# Nanobody substitutions against a DUF2750 protein

The target was a DUF2750 domain-containing protein from Alteromonadaceae.

Target sequence: MTNKNDVIAQSDPQSRYLFFMQSAVDHQEIWILNDSDGCVMFNTDDEDCVPVWPSQEHAQAWAVDEWQDCEAKSIELKVWLERWTRGLEGDELAVVVFPNIEQEGYVMDPEELDAALRKKMNKQQSR

Starting nanobody, numbered sequentially: QVQLQESGGGLVQPGGSLRLSCAASGTFSGSNYLGWYRQAPGKERELVASIFMFKSTEYAESVEGRFTISRDNVKNTLYLQMNSLKPEDTAMYYCRDEDADSWGQGTQVTVSS

Backbone model:
């Protein structure tokens, strides 16, 4: 069965990225997946990535199989920009934005995502 | 639900050392960003040290090289090792879970001759 969230989750990476950016600014939050050890990461061939999602529902949908004990967790956008960007840079982690079930999505350095979010926020405020 | 409790404060002479501990009633391991703050009388609460996920740490310039933050996810405890203490380090020290926006009750550190 397909609903609005299922449609966007199945779209191409650029569409998911744009949806994520709009949602993060609109709701002032970013969603991650946490387990008992903290933030869940995807290990790729090139680098470790922290997956982020636009909503609780999109993140929580991943809590199946090997991630069944994980829980979606929101991070306030202000906290992300003030703390998480620097932390991710310091731990040399990338971000994968709104990955699909095959773990595909835009992979960004934390500073690139930070700049994009700030630009999106400023554009909305100046109106 | 996570409750935080600091310990290890006390009275110490300049040049001395103390190790602060912060225990959680739940689990720290689900927390990605933890920190120590301090507040001296008449001053604003300030960040002393923070630790993110694995290794990324940040220190106030005034404590760099003297203080070391660490976490032990097995013991569910956050630490602050304070060496070469100075009178200006005198303050109430607080543990904070940044993700949960939770604070401990504080432990007093007093450095005086």
């Amino acid at each position: 069965m397909t609903n609005k969230n299922d449609v966007i989750a199945q779209s191409d990476p650029q569409s998911r990225y744009l949806f994520f950016m709009q949602s993060a600014v609109d709701h002032q939050e970013i969603w991650i997946l946490n387990d008992s050890d903290g933030c869940v990461m995807f290990n790729t061939d090139d680098e470790d990535c922290v997956p982020v999602w636009p909503s609780q529902e999109h993140a929580q949908a991943w809590a199946v199989d090997e991630w069944q004990d994980c829980e979606a967790k929101s991070i306030e956008l202000k906290v992300w920009l003030e703390r998480w960007t620097r932390g991710l840079e310091g731990d040399e982690l990338a971000v994968v934005v709104f990955p699909n079930i095959e773990q595909e999505g835009y992979v960004m350095d934390p500073e690139e995502l930070d700049a994009a979010l700030r630009k999106k926020m400023n554009k909305q405020q100046s109106r | 639900q996570v409750q935080l409790q600091e310990s290890g404060g006390g009275l110490v002479q300049p040049g001395g050392s103390l190790r602060l501990s912060c225990a959680a009633s739940g689990t720290f391991s689900g927390s990605n960003y933890l920190g120590w703050y301090r507040q001296a009388p008449g001053k604003e609460r300030e960040l002393v040290a923070s630790i993110f996920m694995f290794k990324s740490t940040e220190y106030a310039e005034s404590v760099e090289g003297r203080f070391t933050i660490s976490r032990d996810n097995v013991k569910n405890t956050l630490y602050l090792q304070m060496n070469s203490l100075k009178p200006e380090d005198t303050a109430m020290y607080y543990c904070r879970d940044e993700d949960a926006d939770s604070w401990g009750q504080g432990t007093q550190v007093t450095v005086s001759s």

All structures and binding outcomes here were computed, and none was measured.

## The acidic patch and CDR1

The first mutant was Y33L+F54R+D101H. Tyr33 had packed on the target's Arg83, Phe54 had grazed its Asp91, and Asp101 had no steady contact. The mutant was predicted to outperform the starting design and became the parent. Leu33 kept the packing, while Arg54 made a salt bridge to target Asp48 and a backbone hydrogen bond to Asp91. Arginine plausibly suited this acidic patch, though its contribution was not isolated.

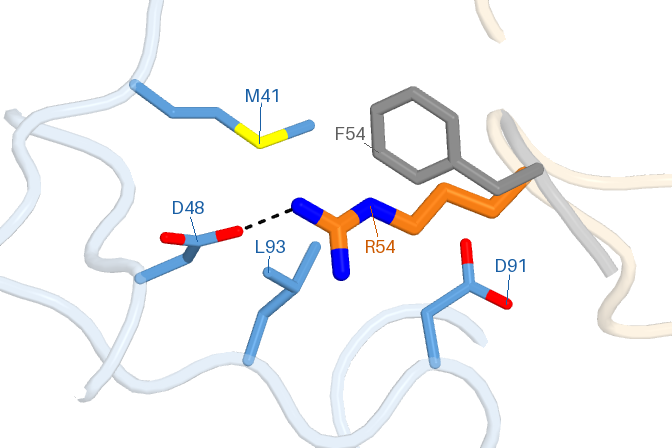
F54R beside target Asp48 and Asp91, with the old side chain gray, the new one orange and target residues blue. Each close-up shows one of several predicted models, with close polar atoms joined by dashes; some don't hold up in repeat predictions, and the text doesn't count them.

N32Q+K55G changed Asn32, which hydrogen-bonded to the target's Asn34 and Cys39 backbone, and Lys55, which brushed its Asp91. Predicted binding suffered. Gln32 traded the Cys39 bond for one to target Lys73, and Gly55 still brushed Asp91. Glycine may have loosened CDR2.

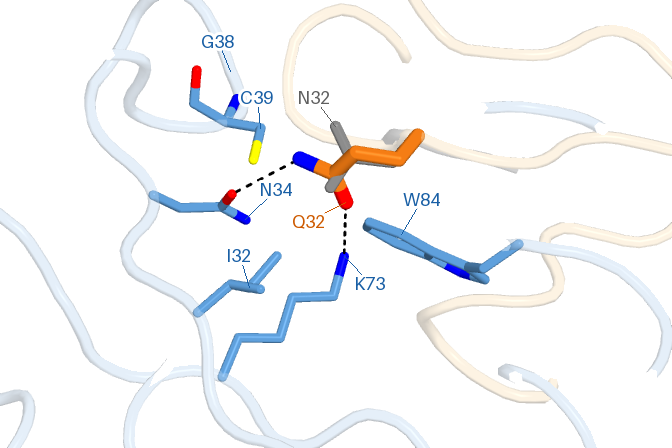
N32Q with target Asn34, Cys39 and Lys73.

S29A+G30Q+N32Q replaced three CDR1 residues hydrogen-bonded to the target's stretch from Asn34 to Cys39. In the prediction it tied with the parent, which was kept. Ala29 lost serine's bond to target Ser36, but both glutamines bonded to Asn34 and Lys73, perhaps compensating. Gln32 thus looked tolerable, making Gly55 the likelier cause of the previous loss.

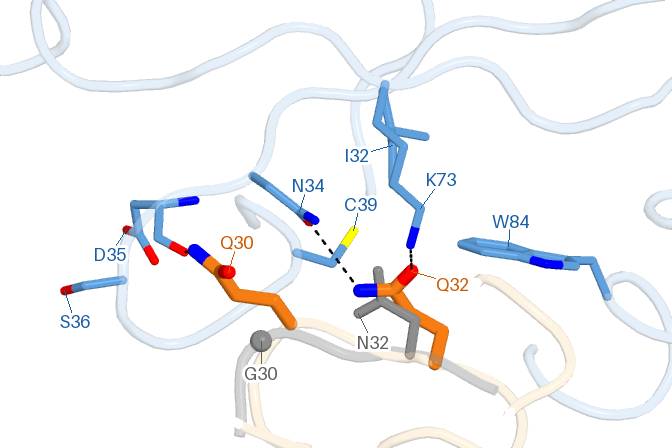
N32Q and G30Q with target Asn34, Asp35 and Lys73.

## The basic side chains

L33G+D99S removed the side chains packing on target Arg83 and Lys73, respectively. The mutant fell far below the parent in the prediction. Gly33 made no steady contact, Ser99 barely reached Lys73, and CDR1 lost its bonds to target Asn34. The smaller residues probably left the loops poorly supported.

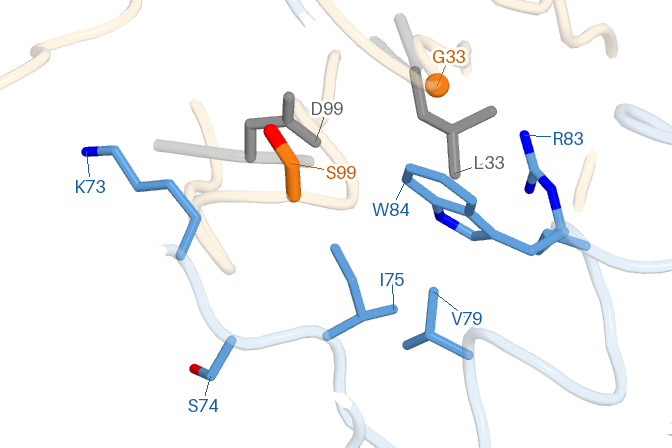
D99S and L33G near target Lys73 and Arg83.

In S29A+E98Q, the outgoing Ser29 had bonded to the target's Ser36 backbone, and Glu98 had paired with its Arg83. Computed binding improved, and this became the parent. Both new residues touched the target only lightly, but binder Ser56 and Glu58 gained contacts with Arg83. That rearrangement may have offset the lost bonds, but did not clearly explain the gain.

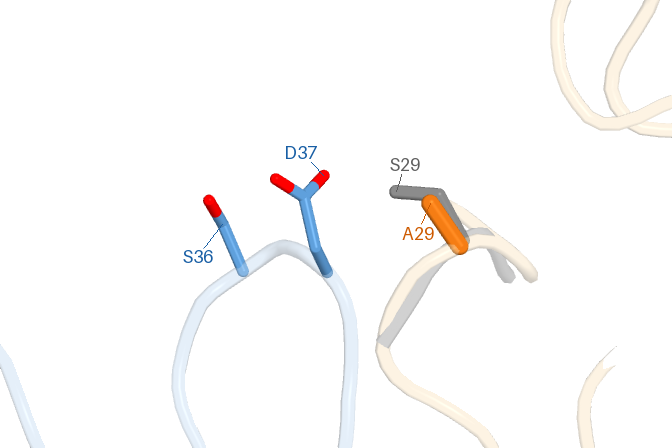
S29A beside target Ser36 and Asp37.

## Around Asn34 and Trp84

A29Y+G30H+N32M+S56Y altered the lightly touching Ala29, both binder residues bonded to target Asn34, and Ser56, whose backbone bonded to target Arg83. It was expected to lose heavily to the parent. Tyr56 packed along the target's helix at Arg86, Gly87 and Gly90, but the three CDR1 replacements only skimmed the surface. Losing CDR1's hydrogen bonds was the probable cost.

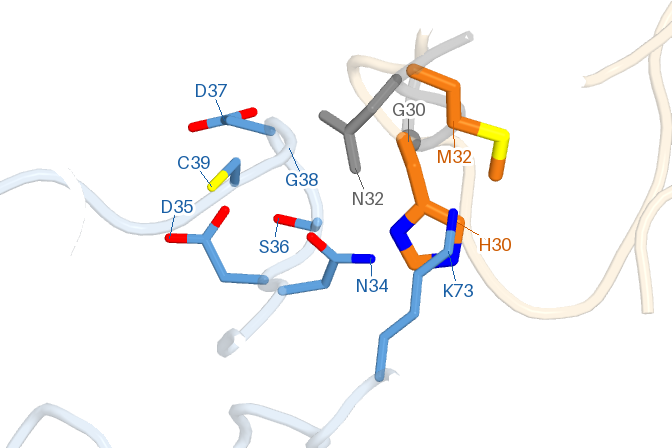
N32M and G30H near target Asn34, Cys39 and Lys73.

G30T+L33V+F52Y+D99W touched four anchors: Gly30 at target Asn34, Leu33 at Arg83, Phe52 against Trp84, Gly87 and Leu88, and Asp99 at Lys73. The mutant was predicted to do far worse than the parent. No reliable pose emerged, so the loss could not be traced to particular contacts.

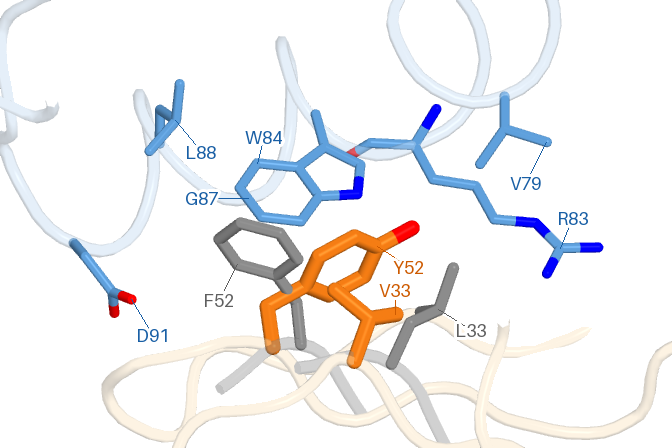
F52Y and L33V with target Arg83, Trp84, Gly87 and Leu88.

G30L+L33Y again changed the glycine bonded to target Asn34 and Ser36 and the leucine on Arg83. Modelled binding dropped sharply. Tyr33 still packed on Arg83, but Leu30 had no steady contact, suggesting that a hydrophobic branch fitted this polar edge poorly.

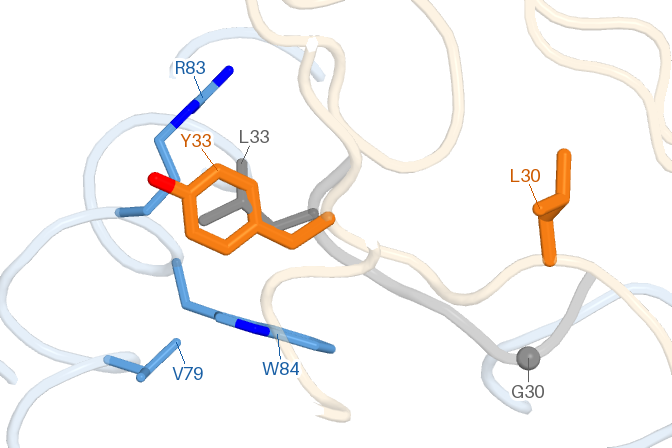
G30L and L33Y near target Val79, Arg83 and Trp84, with the old binder laid onto the new pose.

N32F+E58L replaced the asparagine bonded to target Asn34 and Cys39 and the glutamate paired with its Arg83 and Arg86. The prediction placed it far behind the parent. Phe32 packed widely, including on target Ile32, Ile75 and Trp84, and Leu58 lay against both arginines. The original polar bonds vanished, however, as did binder Asp99's salt bridge. Packing apparently could not replace them.

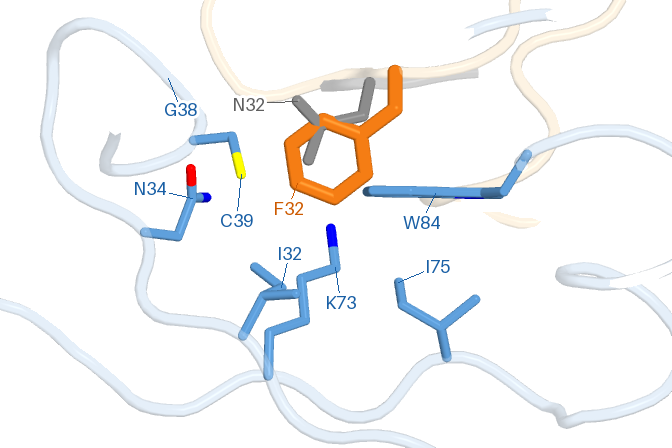
N32F among target Ile32, Asn34, Ile75 and Trp84.

A29L+N32R+I51R changed the same asparagine, along with Ala29 and Ile51, which grazed the target's Ser36 loop and Arg83, respectively. This mutant was expected to bind far less well than the parent, and it had no dependable pose. Arginines near target Lys73 and Arg83 might have been repelled, but that remained a guess.

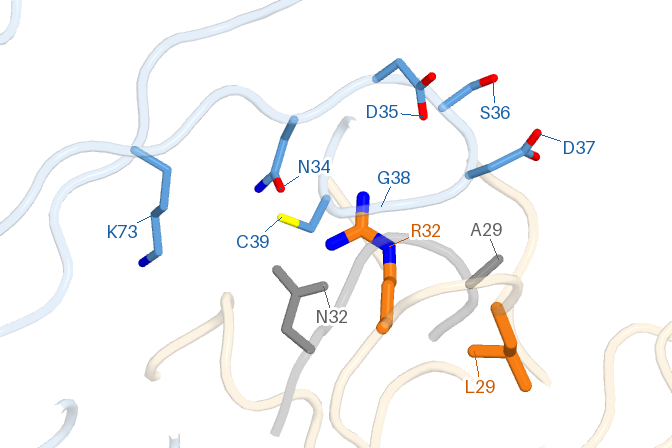
N32R and A29L near target Asn34, Asp37 and Lys73.

G30Q+N32Q+I51V+A100E replaced both partners of target Asn34, the isoleucine grazing Arg83, and an alanine without steady contact. Predicted binding improved, giving a new parent. Both glutamines bonded to target Asn34 and Lys73, Gln30 also reached the Asp35 backbone, and binder Lys55 gained a salt bridge to target Glu92. The glutamine pair had earlier only tied, so Val51, Glu100 or the changed background may have mattered, although neither residue gained a contact.

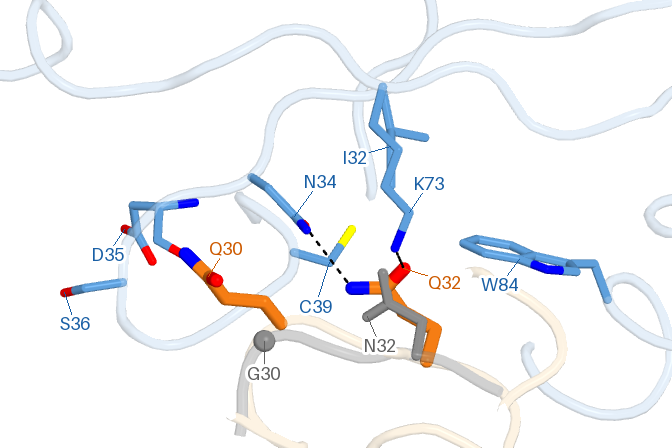
N32Q and G30Q with target Asn34, Asp35, Ser36 and Lys73.

## CDR2 and the flanking contacts

K55G+Q98E removed the lysine bonded to target Asp91 and Glu92 and a glutamine that brushed Val79. It lost to the parent on modelled binding. Glu98 regained its salt bridge to target Arg83, but Gly55 made neither of the lysine's bonds. Two losses with Gly55 suggested that lysine was useful there.

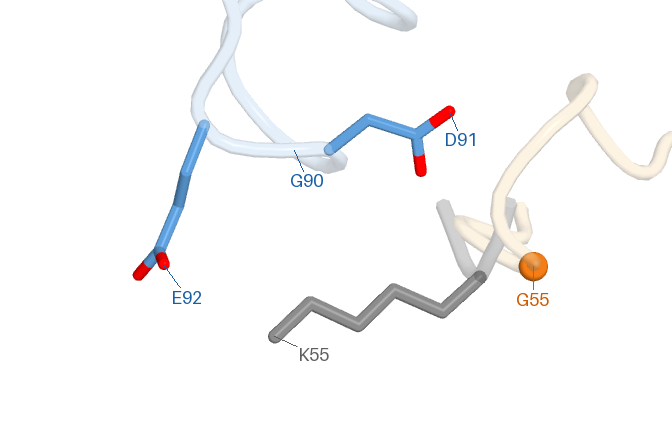
K55G beside target Asp91 and Glu92.

Q32D+M53Y+R54N changed Gln32 at target Asn34 and Lys73, Met53 against Cys39, Met41, Trp84 and Leu93, and Arg54 at Asp48 and Asp91. The mutant fell far short of the parent in the calculation. It gave no trustworthy pose, leaving the cause unresolved.

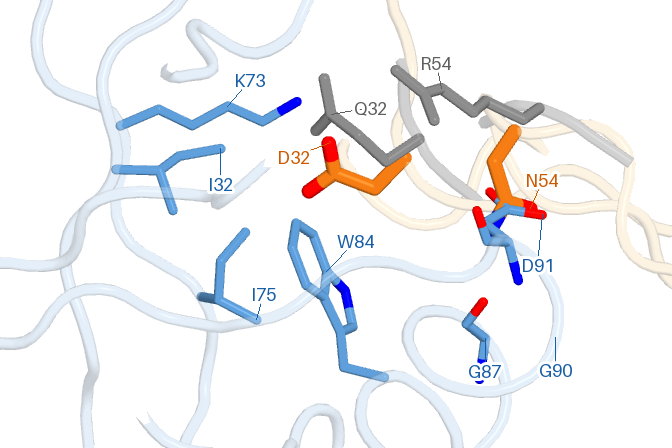
Q32D and R54N with target Lys73, Trp84 and Asp91, the mutant laid onto the earlier design's pose.

In A29S+T57S+D99Q, the original residues packed on target Asp37, grazed Arg83 and formed a salt bridge with Lys73, respectively. Computed binding suffered greatly. The serines made only glancing contacts, and Gln99 held Lys73 by a hydrogen bond alone. Since Ser29 had served in earlier parents and Thr57 touched little, the missing charge was the leading suspect.

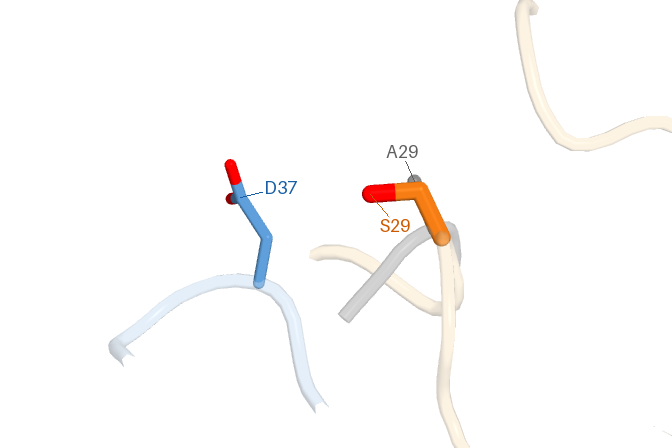
A29S beside target Asp37, with the old binder laid onto the new pose.

S50G+K55E+S56Y+E58D replaced Ser50 and Glu58, both bonded to target Arg83, Lys55 at Glu92, and Ser56 against Gly87 and Gly90. It was predicted to bind less well than the parent. Tyr56 packed on the helix, but Gly50 lost its hydrogen bond, the shorter Asp58 paired only with target Arg86, and Glu55 lost the salt bridge. Those missing polar contacts probably outweighed the packing.

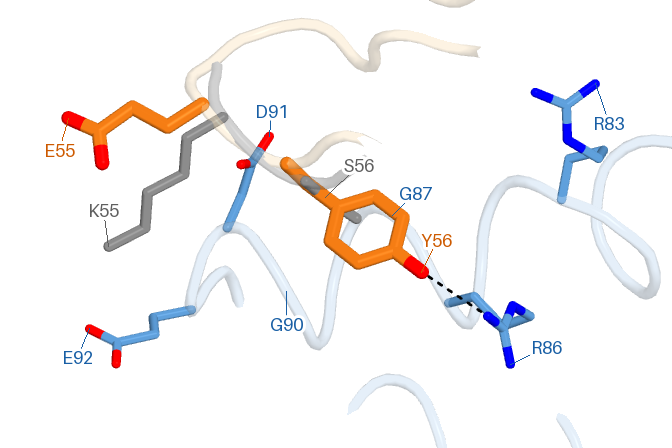
S56Y and K55E with target Arg86, Gly90, Asp91 and Glu92.

## The edges of the interface

F28L+S31I+Q98E involved peripheral residues: Phe28 had no steady contact, while Ser31 and Gln98 brushed target Lys73 and Val79. The mutant was predicted to outperform the parent and replaced it. Leu28 and Ile31 added no contacts, while Glu98 again paired with target Arg83. That pairing may have helped, but Glu98 had also appeared in a losing mutant and been removed in a winning one, so its value was uncertain.

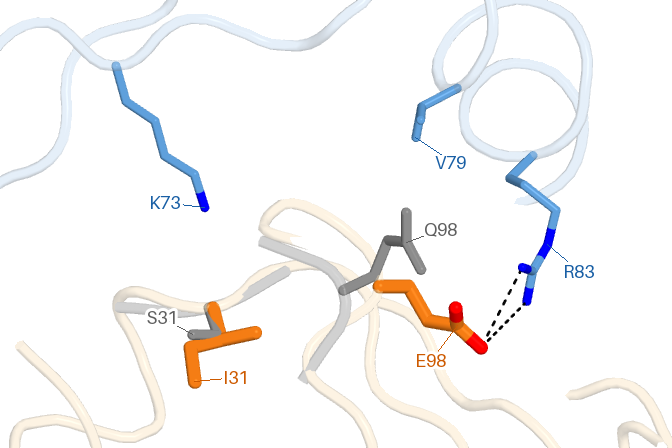
Q98E and S31I with target Lys73, Val79 and Arg83.

Q30N+Q32P+K55G+H101G altered the glutamines bonded to target Asn34 and Lys73, the lysine paired with Glu92, and a histidine now bonded to Glu76. Modelled binding declined steeply. Of those bonds, only position 30's backbone bond to Lys73 survived. Proline, unable to donate a hydrogen bond, probably contributed to a loss spread over all three loops.

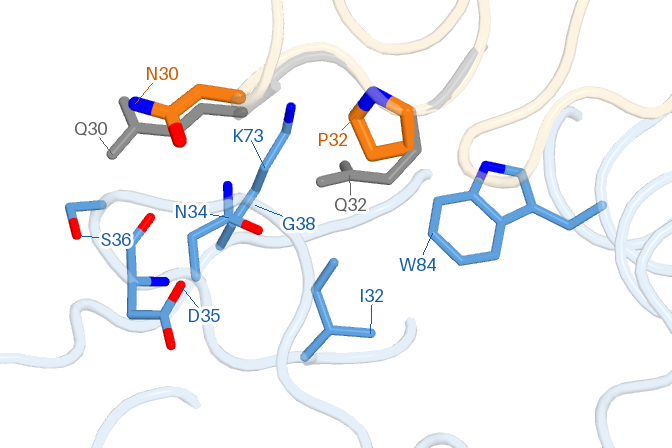
Q30N and Q32P near target Asn34, Lys73 and Trp84.

A29P+R54I+E100M changed Ala29 on target Asp37, Arg54 at Asp48, Asp91 and Leu93, and Glu100, which grazed Lys73. It was expected to match the parent, which stayed. Pro29 packed as alanine had, and Met100 packed on Lys73. Ile54 lost the Asp48 salt bridge but kept its backbone bond and packing at Asp91 and Leu93, so the charge appeared dispensable in this combination.

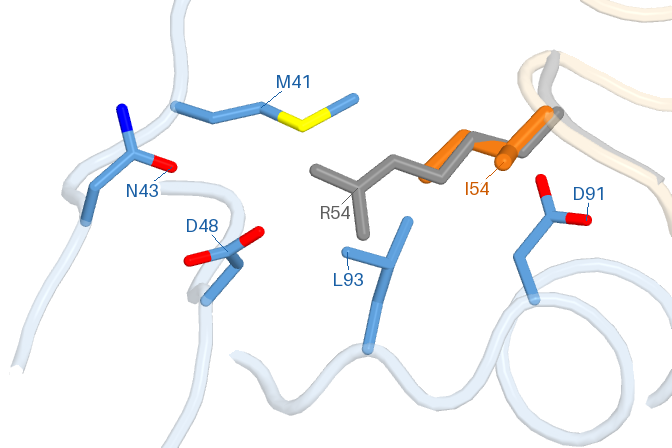
R54I with target Asp48, Asp91 and Leu93.

A29D+L33Y+R54E replaced the residues packed on target Asp37, Arg83 and the Asp48 patch, respectively. The mutant was predicted to fall far below the parent. Tyr33 gained contacts along the helix, but Asp29 sat close to target Asp37 and Glu54 lost all steady contact. Repulsion between like charges was the likely reason.

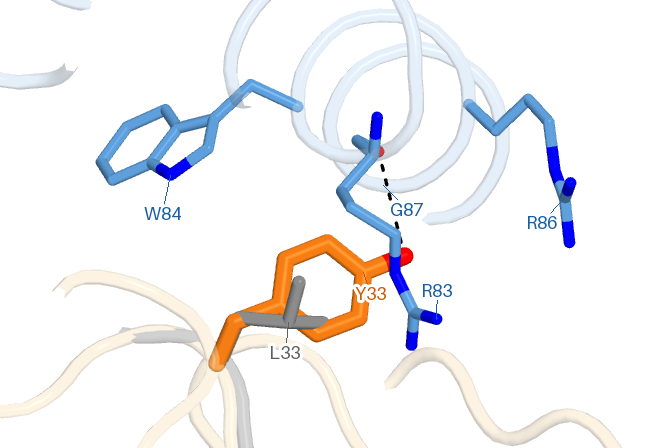
L33Y with target Arg83, Trp84 and Gly87.

## What the target wants

The best design was the F28L+S31I+Q98E mutant. It had a confidently modelled interface and was predicted to bind far better than the starting nanobody.

Final sequence: QVQLQESGGGLVQPGGSLRLSCAASGTLAQIQLLGWYRQAPGKERELVASVFMRKSTEYAESVEGRFTISRDNVKNTLYLQMNSLKPEDTAMYYCRDEDEHSWGQGTQVTVSS

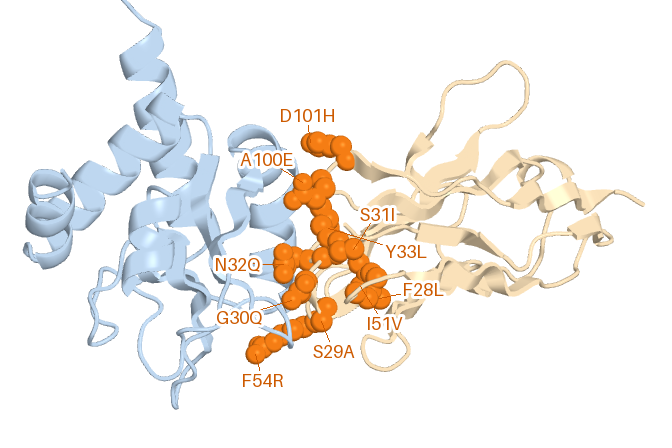
The final complex, with the target pale blue, the binder pale orange and side chains that differ from the start as orange spheres.

Every mutant combined substitutions, so preferences at single positions were inferred. In CDR1, the predictions favored an amide at position 32, glutamine or asparagine, bonded to target Asn34 and packed against Cys39 and Trp84. Glutamine or glycine at 30 supplied backbone bonds to the same edge, and Leu33 covered target Arg83.

In CDR2, they favored keeping Phe52 against target Trp84, Gly87 and Leu88, and Met53 against Cys39 and Met41, though alternatives were barely explored. Binder positions 53 to 56 held target Asp91 through backbone bonds, with arginine or isoleucine acceptable at 54 and lysine preferred at 55, facing Glu92. The target's basic residues called for acids, chiefly Asp99 for Lys73 and Glu58 for Arg86, while the case for Glu98 at Arg83 was mixed.

The predictions argued against acids at binder positions 29, 54 and 55, glycine at 33 or 55, and hydrophobic or charged residues at 32. Added aromatic packing did not rescue mutants that had lost their hydrogen bonds and salt bridges.